# Changing a minibinder against a groucho protein from Myxobolidae

The surface this binder covers is the exposed edge of a β-sheet, formed by the last strand of the target sequence, together with the neighbouring side chains. Such an edge offers free backbone groups that another strand can pair with. The target is a Myxobolidae protein annotated as groucho, possibly just one domain of it, and the binder is a 69-residue miniprotein.

Target sequence: MITLFLGGLDATARCWDSRDGKQVHSFSFPTQVFSLCISPTSDYIVVGLENKTIELCYSKESGQRFGERHVFKVHDSCVLTVKISNSGKWLISSSKDNYTNCVRIPQGIPLFLTRENASILCTDISPDDKYIITGGGEKKATIYECVY

Starting binder: PRYRYRIEDLDDPSYVYEDELDADSDREARRAVKRLAARIAREEDRLRLLIVLDNLDADLTFKIFYNRQ

Predicted structure:
Amino acid sequence: MITLFLGGLDATARCWDSRDGKQVHSFSFPTQVFSLCISPTSDYIVVGLENKTIELCYSKESGQRFGERHVFKVHDSCVLTVKISNSGKWLISSSKDNYTNCVRIPQGIPLFLTRENASILCTDISPDDKYIITGGGEKKATIYECVY
Amino acid sequence: PRYRYRIEDLDDPSYVYEDELDADSDREARRAVKRLAARIAREEDRLRLLIVLDNLDADLTFKIFYNRQ
């Protein structure tokens, strides 16, 4: 089954089965959904919300944790982008507050937080999870890495 | 190209080191500042450093979070 998720300004994330085009589930959130990312194992989604929060929602109907939610309150303004690492162990988010945030999931343990010169509108992660790239209102791109 | 970098200690807001360097590539510039950060972390007992490395000839910034082992 190939699962598609769409987040919308009606504060929902809707799940479709791409094989027959039918909606399987709908997940409601307290405010508009600005960004959405599906986990690499498709067992949960992460959404960035207008109300400054990030929610992780277990969305696989057959999973033991289906419907379980975790709320991360990291940002001071609406969350513009969210992206889950390929390992599924952390996420990166950006907000209109000009911060880029990285936390370990599902617990929400902080990994880093850094201030940008302008809002970040897009984020991506390298296939090996070593590099993050962001871009936005400035003409510059920023590449992030962590060295251990 | 010409680069400018800043190294900050995430646990000590009073620490800032800034300088410029020349390198043949972004890869070499990143390698150089990582070596410097490793030396600073070891010699000055600093655990978490943020390197902000700007390529002055391009619209590209690197942010490197260095965590001493």

All structures and binding effects here are computed, and none has been tested at the bench.

At the start, the binder's fourth strand, Leu60 to Asn67, runs alongside the target and makes backbone hydrogen bonds with target Ala141, Ile143, Glu145 and Val147. Arg30 and Lys34, on the binder's helix, form salt bridges with target Glu145. Every change below is in the binder, and each variant is built on, and compared with, the best design so far.

1. Asp59→Gly + Tyr66→Arg alters both ends of the pairing strand. Asp59 lies in the loop before it, resting on target Lys140 and bonding to the backbone of Ala141, while Tyr66 lies against target Val147. These changes are predicted to weaken binding greatly. No reliable bound structure emerges. Glycine may loosen the entry to the strand, though its effect cannot be separated from the arginine's.

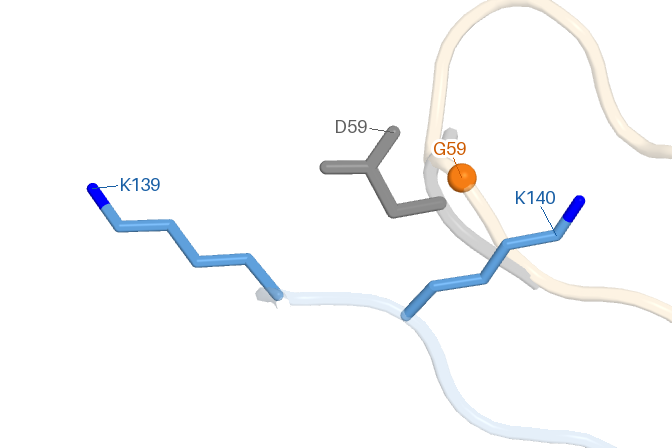
Asp59→Gly near target Lys139 and Lys140, with the old side chain in gray, the new one in orange and target residues in blue. These views use one predicted model apiece and draw its polar contacts as dashes; the text follows the consensus of the predictions, so the two can differ.

2. Val16→Glu + Asp59→Gly + Leu60→Ile + Tyr66→Arg repeats that pair with two additions. Val16, in the second strand, has no steady target contact, and Leu60 sits against target Ala141 and Ile143. Predicted affinity falls far below that of the starting design. The placement is again uncertain, so the additions do not rescue the pair.

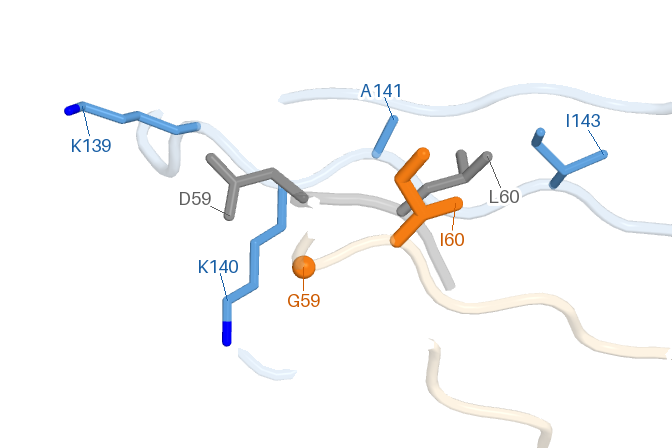
Asp59→Gly and Leu60→Ile beside target Lys139, Lys140, Ala141 and Ile143.

3. Lys34→Phe + Leu50→Ile + Leu60→Phe replaces the helix lysine that reaches target Glu145 and Val147, a third-strand leucine that grazes target Thr114, and the leucine over target Ala141 and Ile143. The calculations predict much weaker binding, with no settled complex. Phenylalanine cannot form the lysine's salt bridge, which is one possible cause.

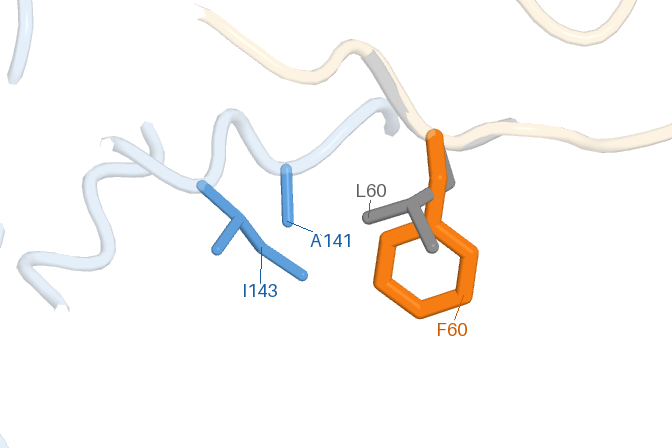
Leu60→Phe next to target Ala141 and Ile143.

4. Leu60→Tyr + Asn67→Ile changes the strand's first and last residues. Leu60 covers target Ala141 and Ile143, while Asn67 hydrogen-bonds to the backbone of target Val147 and touches Tyr148. With both in place, the binder is expected to hold the target more loosely. Both new residues generally suit β-strands, and without a dependable bound structure the loss is unexplained.

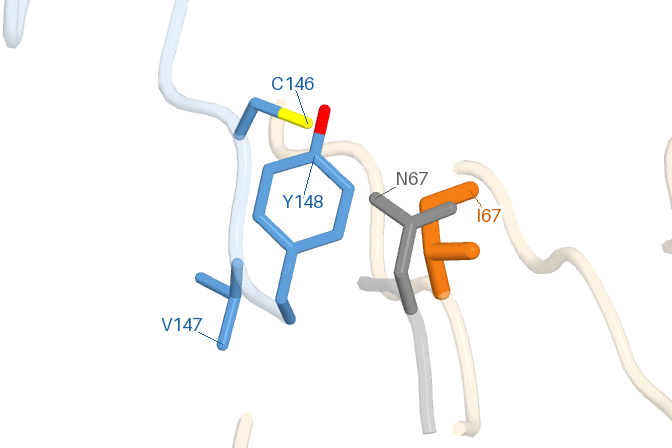
Asn67→Ile beside target Cys146, Val147 and Tyr148.

5. Leu10→Gly + Phe62→Arg + Lys63→Ser + Phe65→Val changes a loop leucine with no steady target contact and three central strand residues. Phe62 lies on target Ile143, and Phe65 on Phe112, Thr114 and Cys146. Lys63 hydrogen-bonds to target Thr114 and the Arg115 backbone, pairs with Glu116, and lies along Thr142 and Tyr144. The variant is predicted to lose a great deal of affinity. It finds no clear position, probably because two aromatic rings and a long, well-connected side chain disappear together.

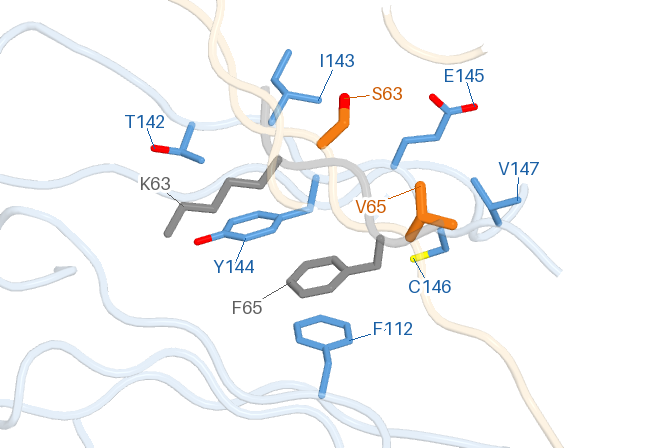
Lys63→Ser and Phe65→Val with target Phe112 and the stretch from Thr142 to Val147.

6. Asn67→Ile + Gln69→Asp replaces the asparagine beside target Val147 and Tyr148 and the terminal glutamine, which makes no steady contact. The modelled interface is plausibly much less stable. There is no trustworthy complex to show why, and the starting design remains the best so far.

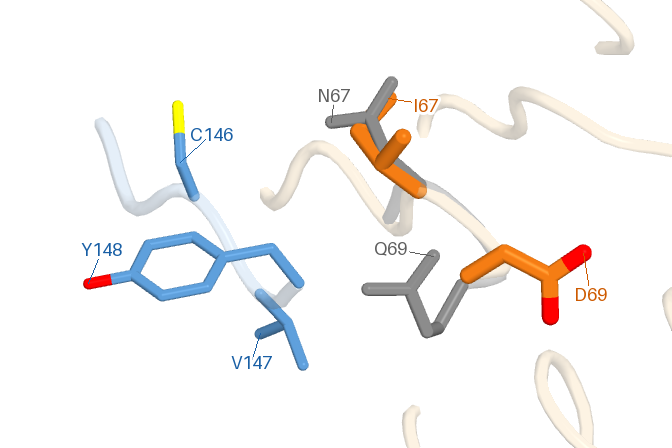
Asn67→Ile and Gln69→Asp, with target Cys146, Val147 and Tyr148.

7. Leu60→Tyr + Tyr66→Arg + Asn67→Ile replaces the residues lying on target Ala141 and Ile143, on Val147, and on Tyr148, respectively. Together they are predicted to strengthen binding greatly, and all three are carried forward. Tyr60 covers the same patch as the leucine, Arg66 only brushes target Val147 and Tyr148, and Ile67 keeps the backbone pairing while nestling against target Trp90 and Tyr148, aromatic partners that suit a nonpolar side chain. Binder Leu10 now reaches target Phe112, and binder Arg48 bonds to the backbone of target Pro110 and Leu111, although contacts made by binder Lys34, Asp59 and Thr61 thin out.

Only Arg66 separates this from variant 4, so it matters in this setting, in a way its light contacts do not explain. It also appeared in variants 1 and 2, which suggests that the benefit depends on the combination.

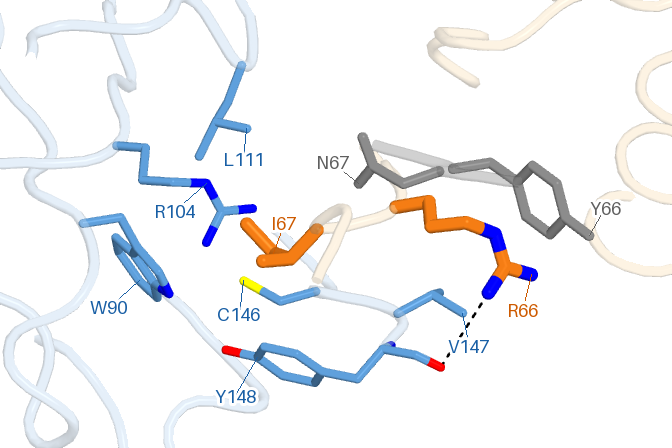
Asn67→Ile and Tyr66→Arg near target Trp90, Val147 and Tyr148, with the old binder superimposed on the new pose.

8. Ile64→Leu + Ile67→Val + Arg68→Met changes the strand residue on target Glu145, the one on Trp90 and Tyr148, and a tail residue whose backbone bonds to target Arg104. Computed affinity decreases relative to variant 7. Leu64 adds a contact with target Val147 and Met68 keeps the backbone bond, but Val67 touches target Cys146 in place of Trp90, and binder Lys63 loses its salt bridge. Binder Lys34 and Phe65 gain contacts, yet the shorter reach of valine may help outweigh them.

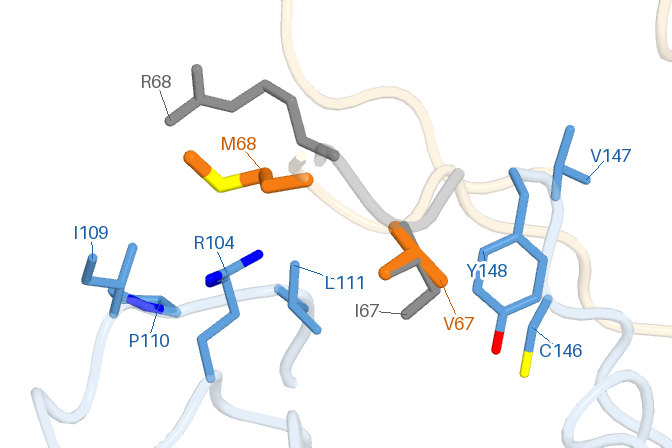
Ile67→Val and Arg68→Met among target Arg104, Leu111, Cys146, Val147 and Tyr148.

9. Arg30→Tyr + Leu50→Val + Phe62→Tyr alters the helix arginine paired with target Glu145, the leucine grazing Thr114 and the ring on Ile143. The prediction is a steep drop in binding, and the binder has no well-defined placement. Losing the salt bridge could be responsible, as could adding a hydroxyl at a nonpolar contact.

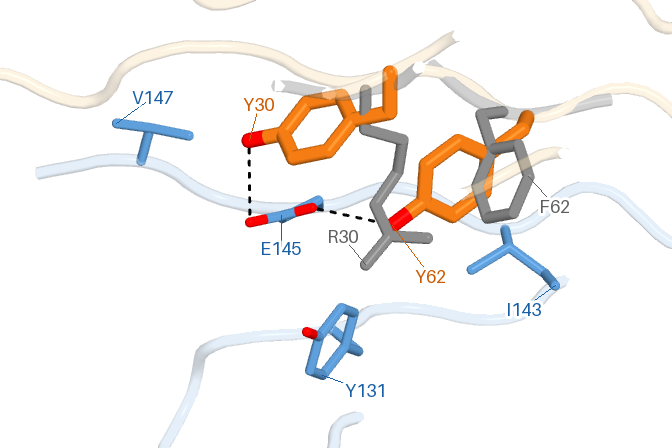
Phe62→Tyr and Arg30→Tyr near target Tyr131, Ile143, Glu145 and Val147.

10. Tyr60→Phe + Gln69→Tyr removes the hydroxyl from the ring over target Ala141 and Ile143, and replaces a glutamine that skims target Lys89, Arg104 and Tyr148. The resulting binder is expected to bind less tightly. Tyr69 settles against target Lys89 and Tyr148, but Phe60 no longer meets Ile143, and binder Arg68 loses its bond to target Arg104. The new tail contacts apparently do not repay those losses.

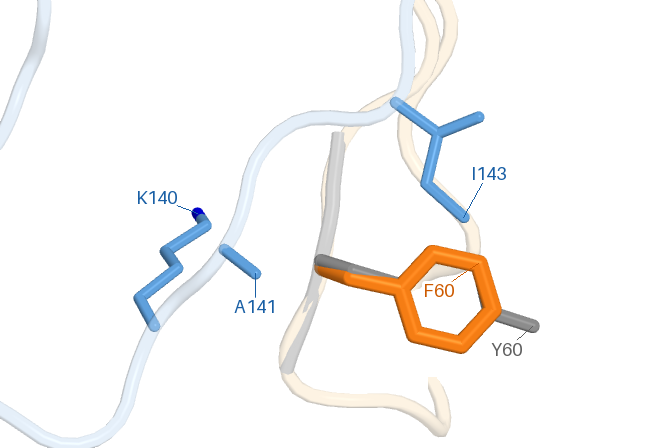
Tyr60→Phe beside target Lys140, Ala141 and Ile143.

11. Tyr60→Ile + Lys63→Arg replaces the same ring and the central lysine, which contacts target Thr114, Arg115, Glu116, Thr142 and Tyr144. This variant is predicted to give up much of its affinity. Ile60 keeps target Ile143 but loses Ala141, while Arg63 keeps the hydrogen bonds and touches target Glu116 without a salt bridge. Binder Asp59 regains target Lys140. The broader arginine tip may fit less well, but these modest differences hardly explain so large a drop.

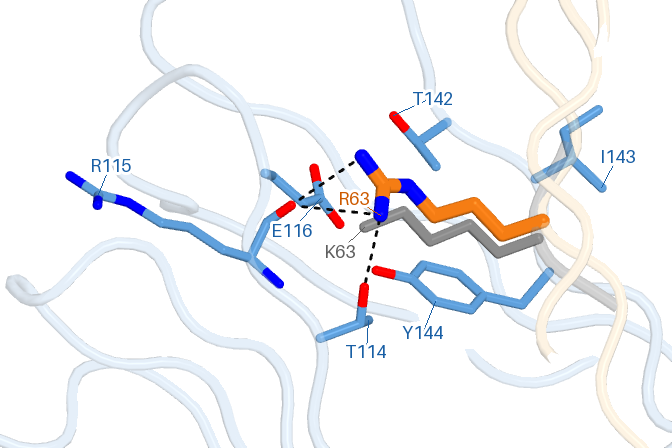
Lys63→Arg among target Thr114, Arg115, Glu116, Thr142 and Tyr144.

12. Val52→Thr + Gln69→Asp changes a third-strand valine with no steady target contact and the glutamine near target Lys89, Arg104 and Tyr148. The modelled interface is plausibly more stable, and both changes are kept. Thr52 stays clear of the target, and Asp69 only grazes target Arg104. Binder Phe65 gains target Leu111, while binder Arg48, Asp59 and Lys63 each lose a hydrogen bond. A negative tail may suit the positive residues nearby, but no salt bridge forms, and Asp69 brought no evident benefit in variant 6.

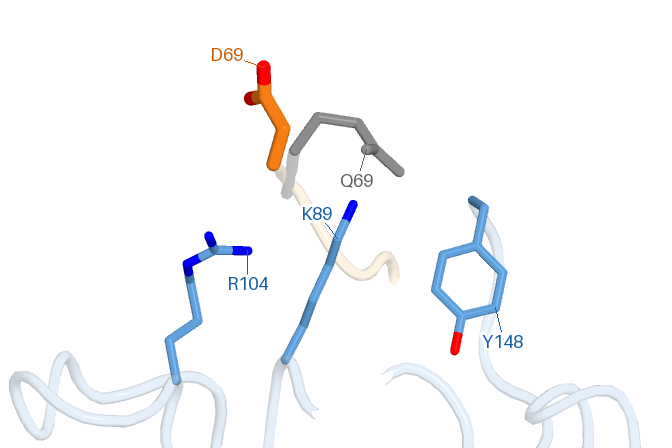
Gln69→Asp near target Lys89, Arg104 and Tyr148.

13. Val16→Glu + Leu47→Thr + Asn55→Arg + Phe65→Tyr changes three residues without steady target contacts, plus the ring on target Leu111 and Phe112. The set is predicted to strengthen binding and becomes the best design so far. Tyr65 preserves the packing and adds a hydrogen bond to the backbone of target Leu111. Binder Asp59 recovers its bond to target Ala141, and Ile67 its contact with target Trp90. The new hydroxyl is an appealing explanation, though the other three changes, still away from the target, could act through the binder's fold.

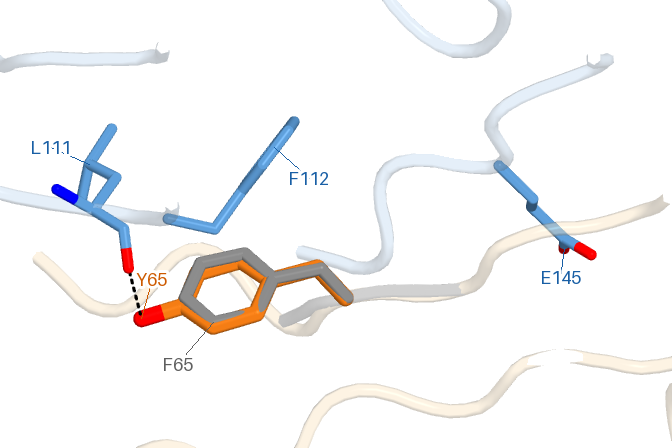
Phe65→Tyr with target Leu111, Phe112 and Glu145.

14. Leu10→Val + Asp54→Gly + Asp59→His alters the loop leucine on target Phe112, a third-strand aspartate that brushes Lys140, and the aspartate bonded to the Ala141 backbone. Predicted affinity declines relative to variant 13. Val10 only skims target Leu111 and Phe112, Gly54 makes no steady contact, and His59 keeps the backbone bond. Binder Arg48 regains target Pro110. Thinner packing may contribute, as may removing two negative charges near target Lys140.

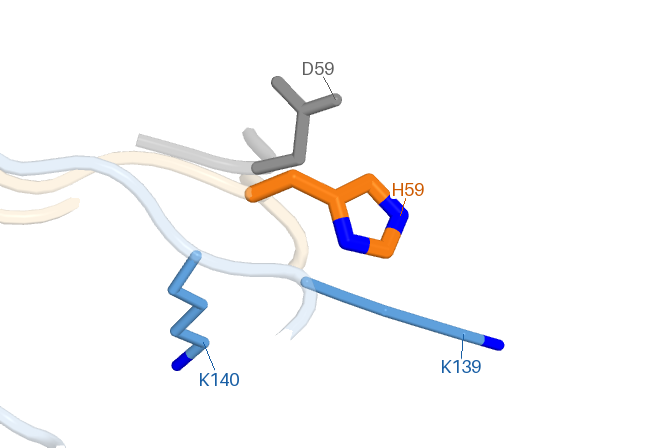
Asp59→His near target Lys139 and Lys140.

15. Leu50→Ile + Asp59→Gly + Tyr65→His + Arg66→Asn changes residues that meet target Thr114, Ala141, Leu111 and Phe112, and Val147, respectively. The calculations point to far weaker binding and yield no convincing complex. Histidine is smaller and more polar than tyrosine, and glycine and asparagine are poor strand formers, so several causes are possible.

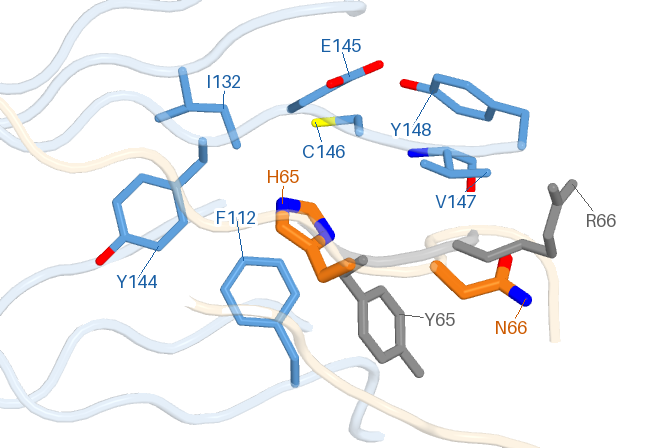
Tyr65→His and Arg66→Asn with target Phe112 and the stretch from Tyr144 to Tyr148.

16. Phe62→Ala + Lys63→Tyr replaces the ring on target Ile143 and the lysine that bonds to target Thr114 and lies along Thr142 and Tyr144. The binder is now expected to bind far more loosely. Its position is unresolved, perhaps because alanine leaves Ile143 uncovered and a rigid ring cannot follow the lysine's path.

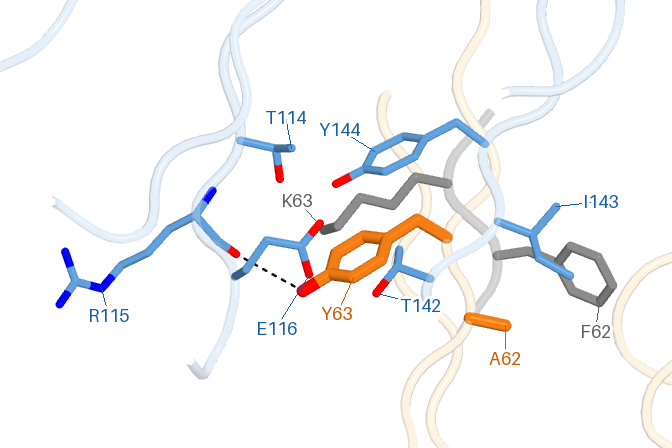
Lys63→Tyr and Phe62→Ala near target Thr114, Thr142, Ile143 and Tyr144.

17. Asp59→Pro + Tyr65→His + Arg66→Leu changes the residues contacting target Ala141, Leu111 and Phe112, and Val147, respectively. A large loss of affinity is predicted, again without a reliable bound structure. Proline may distort the entry to the strand, and His65 is shared with variant 15, but neither is tested alone.

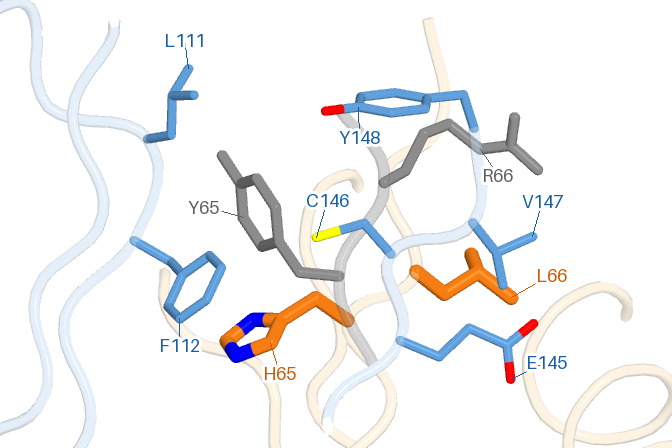
Tyr65→His and Arg66→Leu beside target Leu111, Phe112, Val147 and Tyr148.

The best design overall is variant 13, which accumulates the changes from variants 7, 12 and 13. Its interface is modelled with confidence, and it is predicted to bind far better than the starting design.

Final binder: PRYRYRIEDLDDPSYEYEDELDADSDREARRAVKRLAARIAREEDRTRLLITLDRLDADYTFKIYRIRD

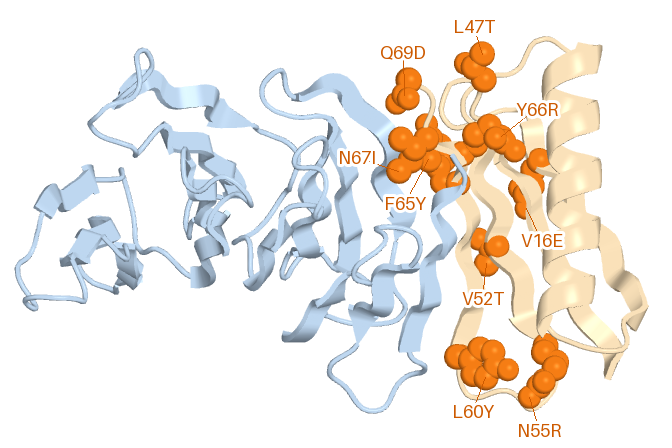
The final complex, with the target in pale blue, the binder in pale orange and the side chains that differ from the start as orange spheres.

The predictions favor a binder that extends the target's sheet, with binder residues 59 to 67 pairing with the backbone of target Ala141, Ile143, Glu145 and Val147. Along that strand, they favor tyrosine at 60 and phenylalanine at 62 over target Ile143, a long, flexible lysine at 63 reaching target Thr114, and tyrosine at 65 to cover target Leu111 and Phe112 while bonding to the backbone there. At 67 they favor isoleucine against target Trp90 and Tyr148, in company with Tyr60 and Arg66. Supporting contacts come from positive side chains at binder 30 and 34 beside target Glu145, binder Leu10 on target Phe112, and binder Arg48 at the backbone of target Leu111.

The predictions argue against glycine or proline at binder 59, replacing Phe62 or Lys63, smaller side chains at 65, and removing the helix charges that face the target. Because every variant combines changes, these are patterns across combinations, and a residue that fares poorly in one setting can still belong in another.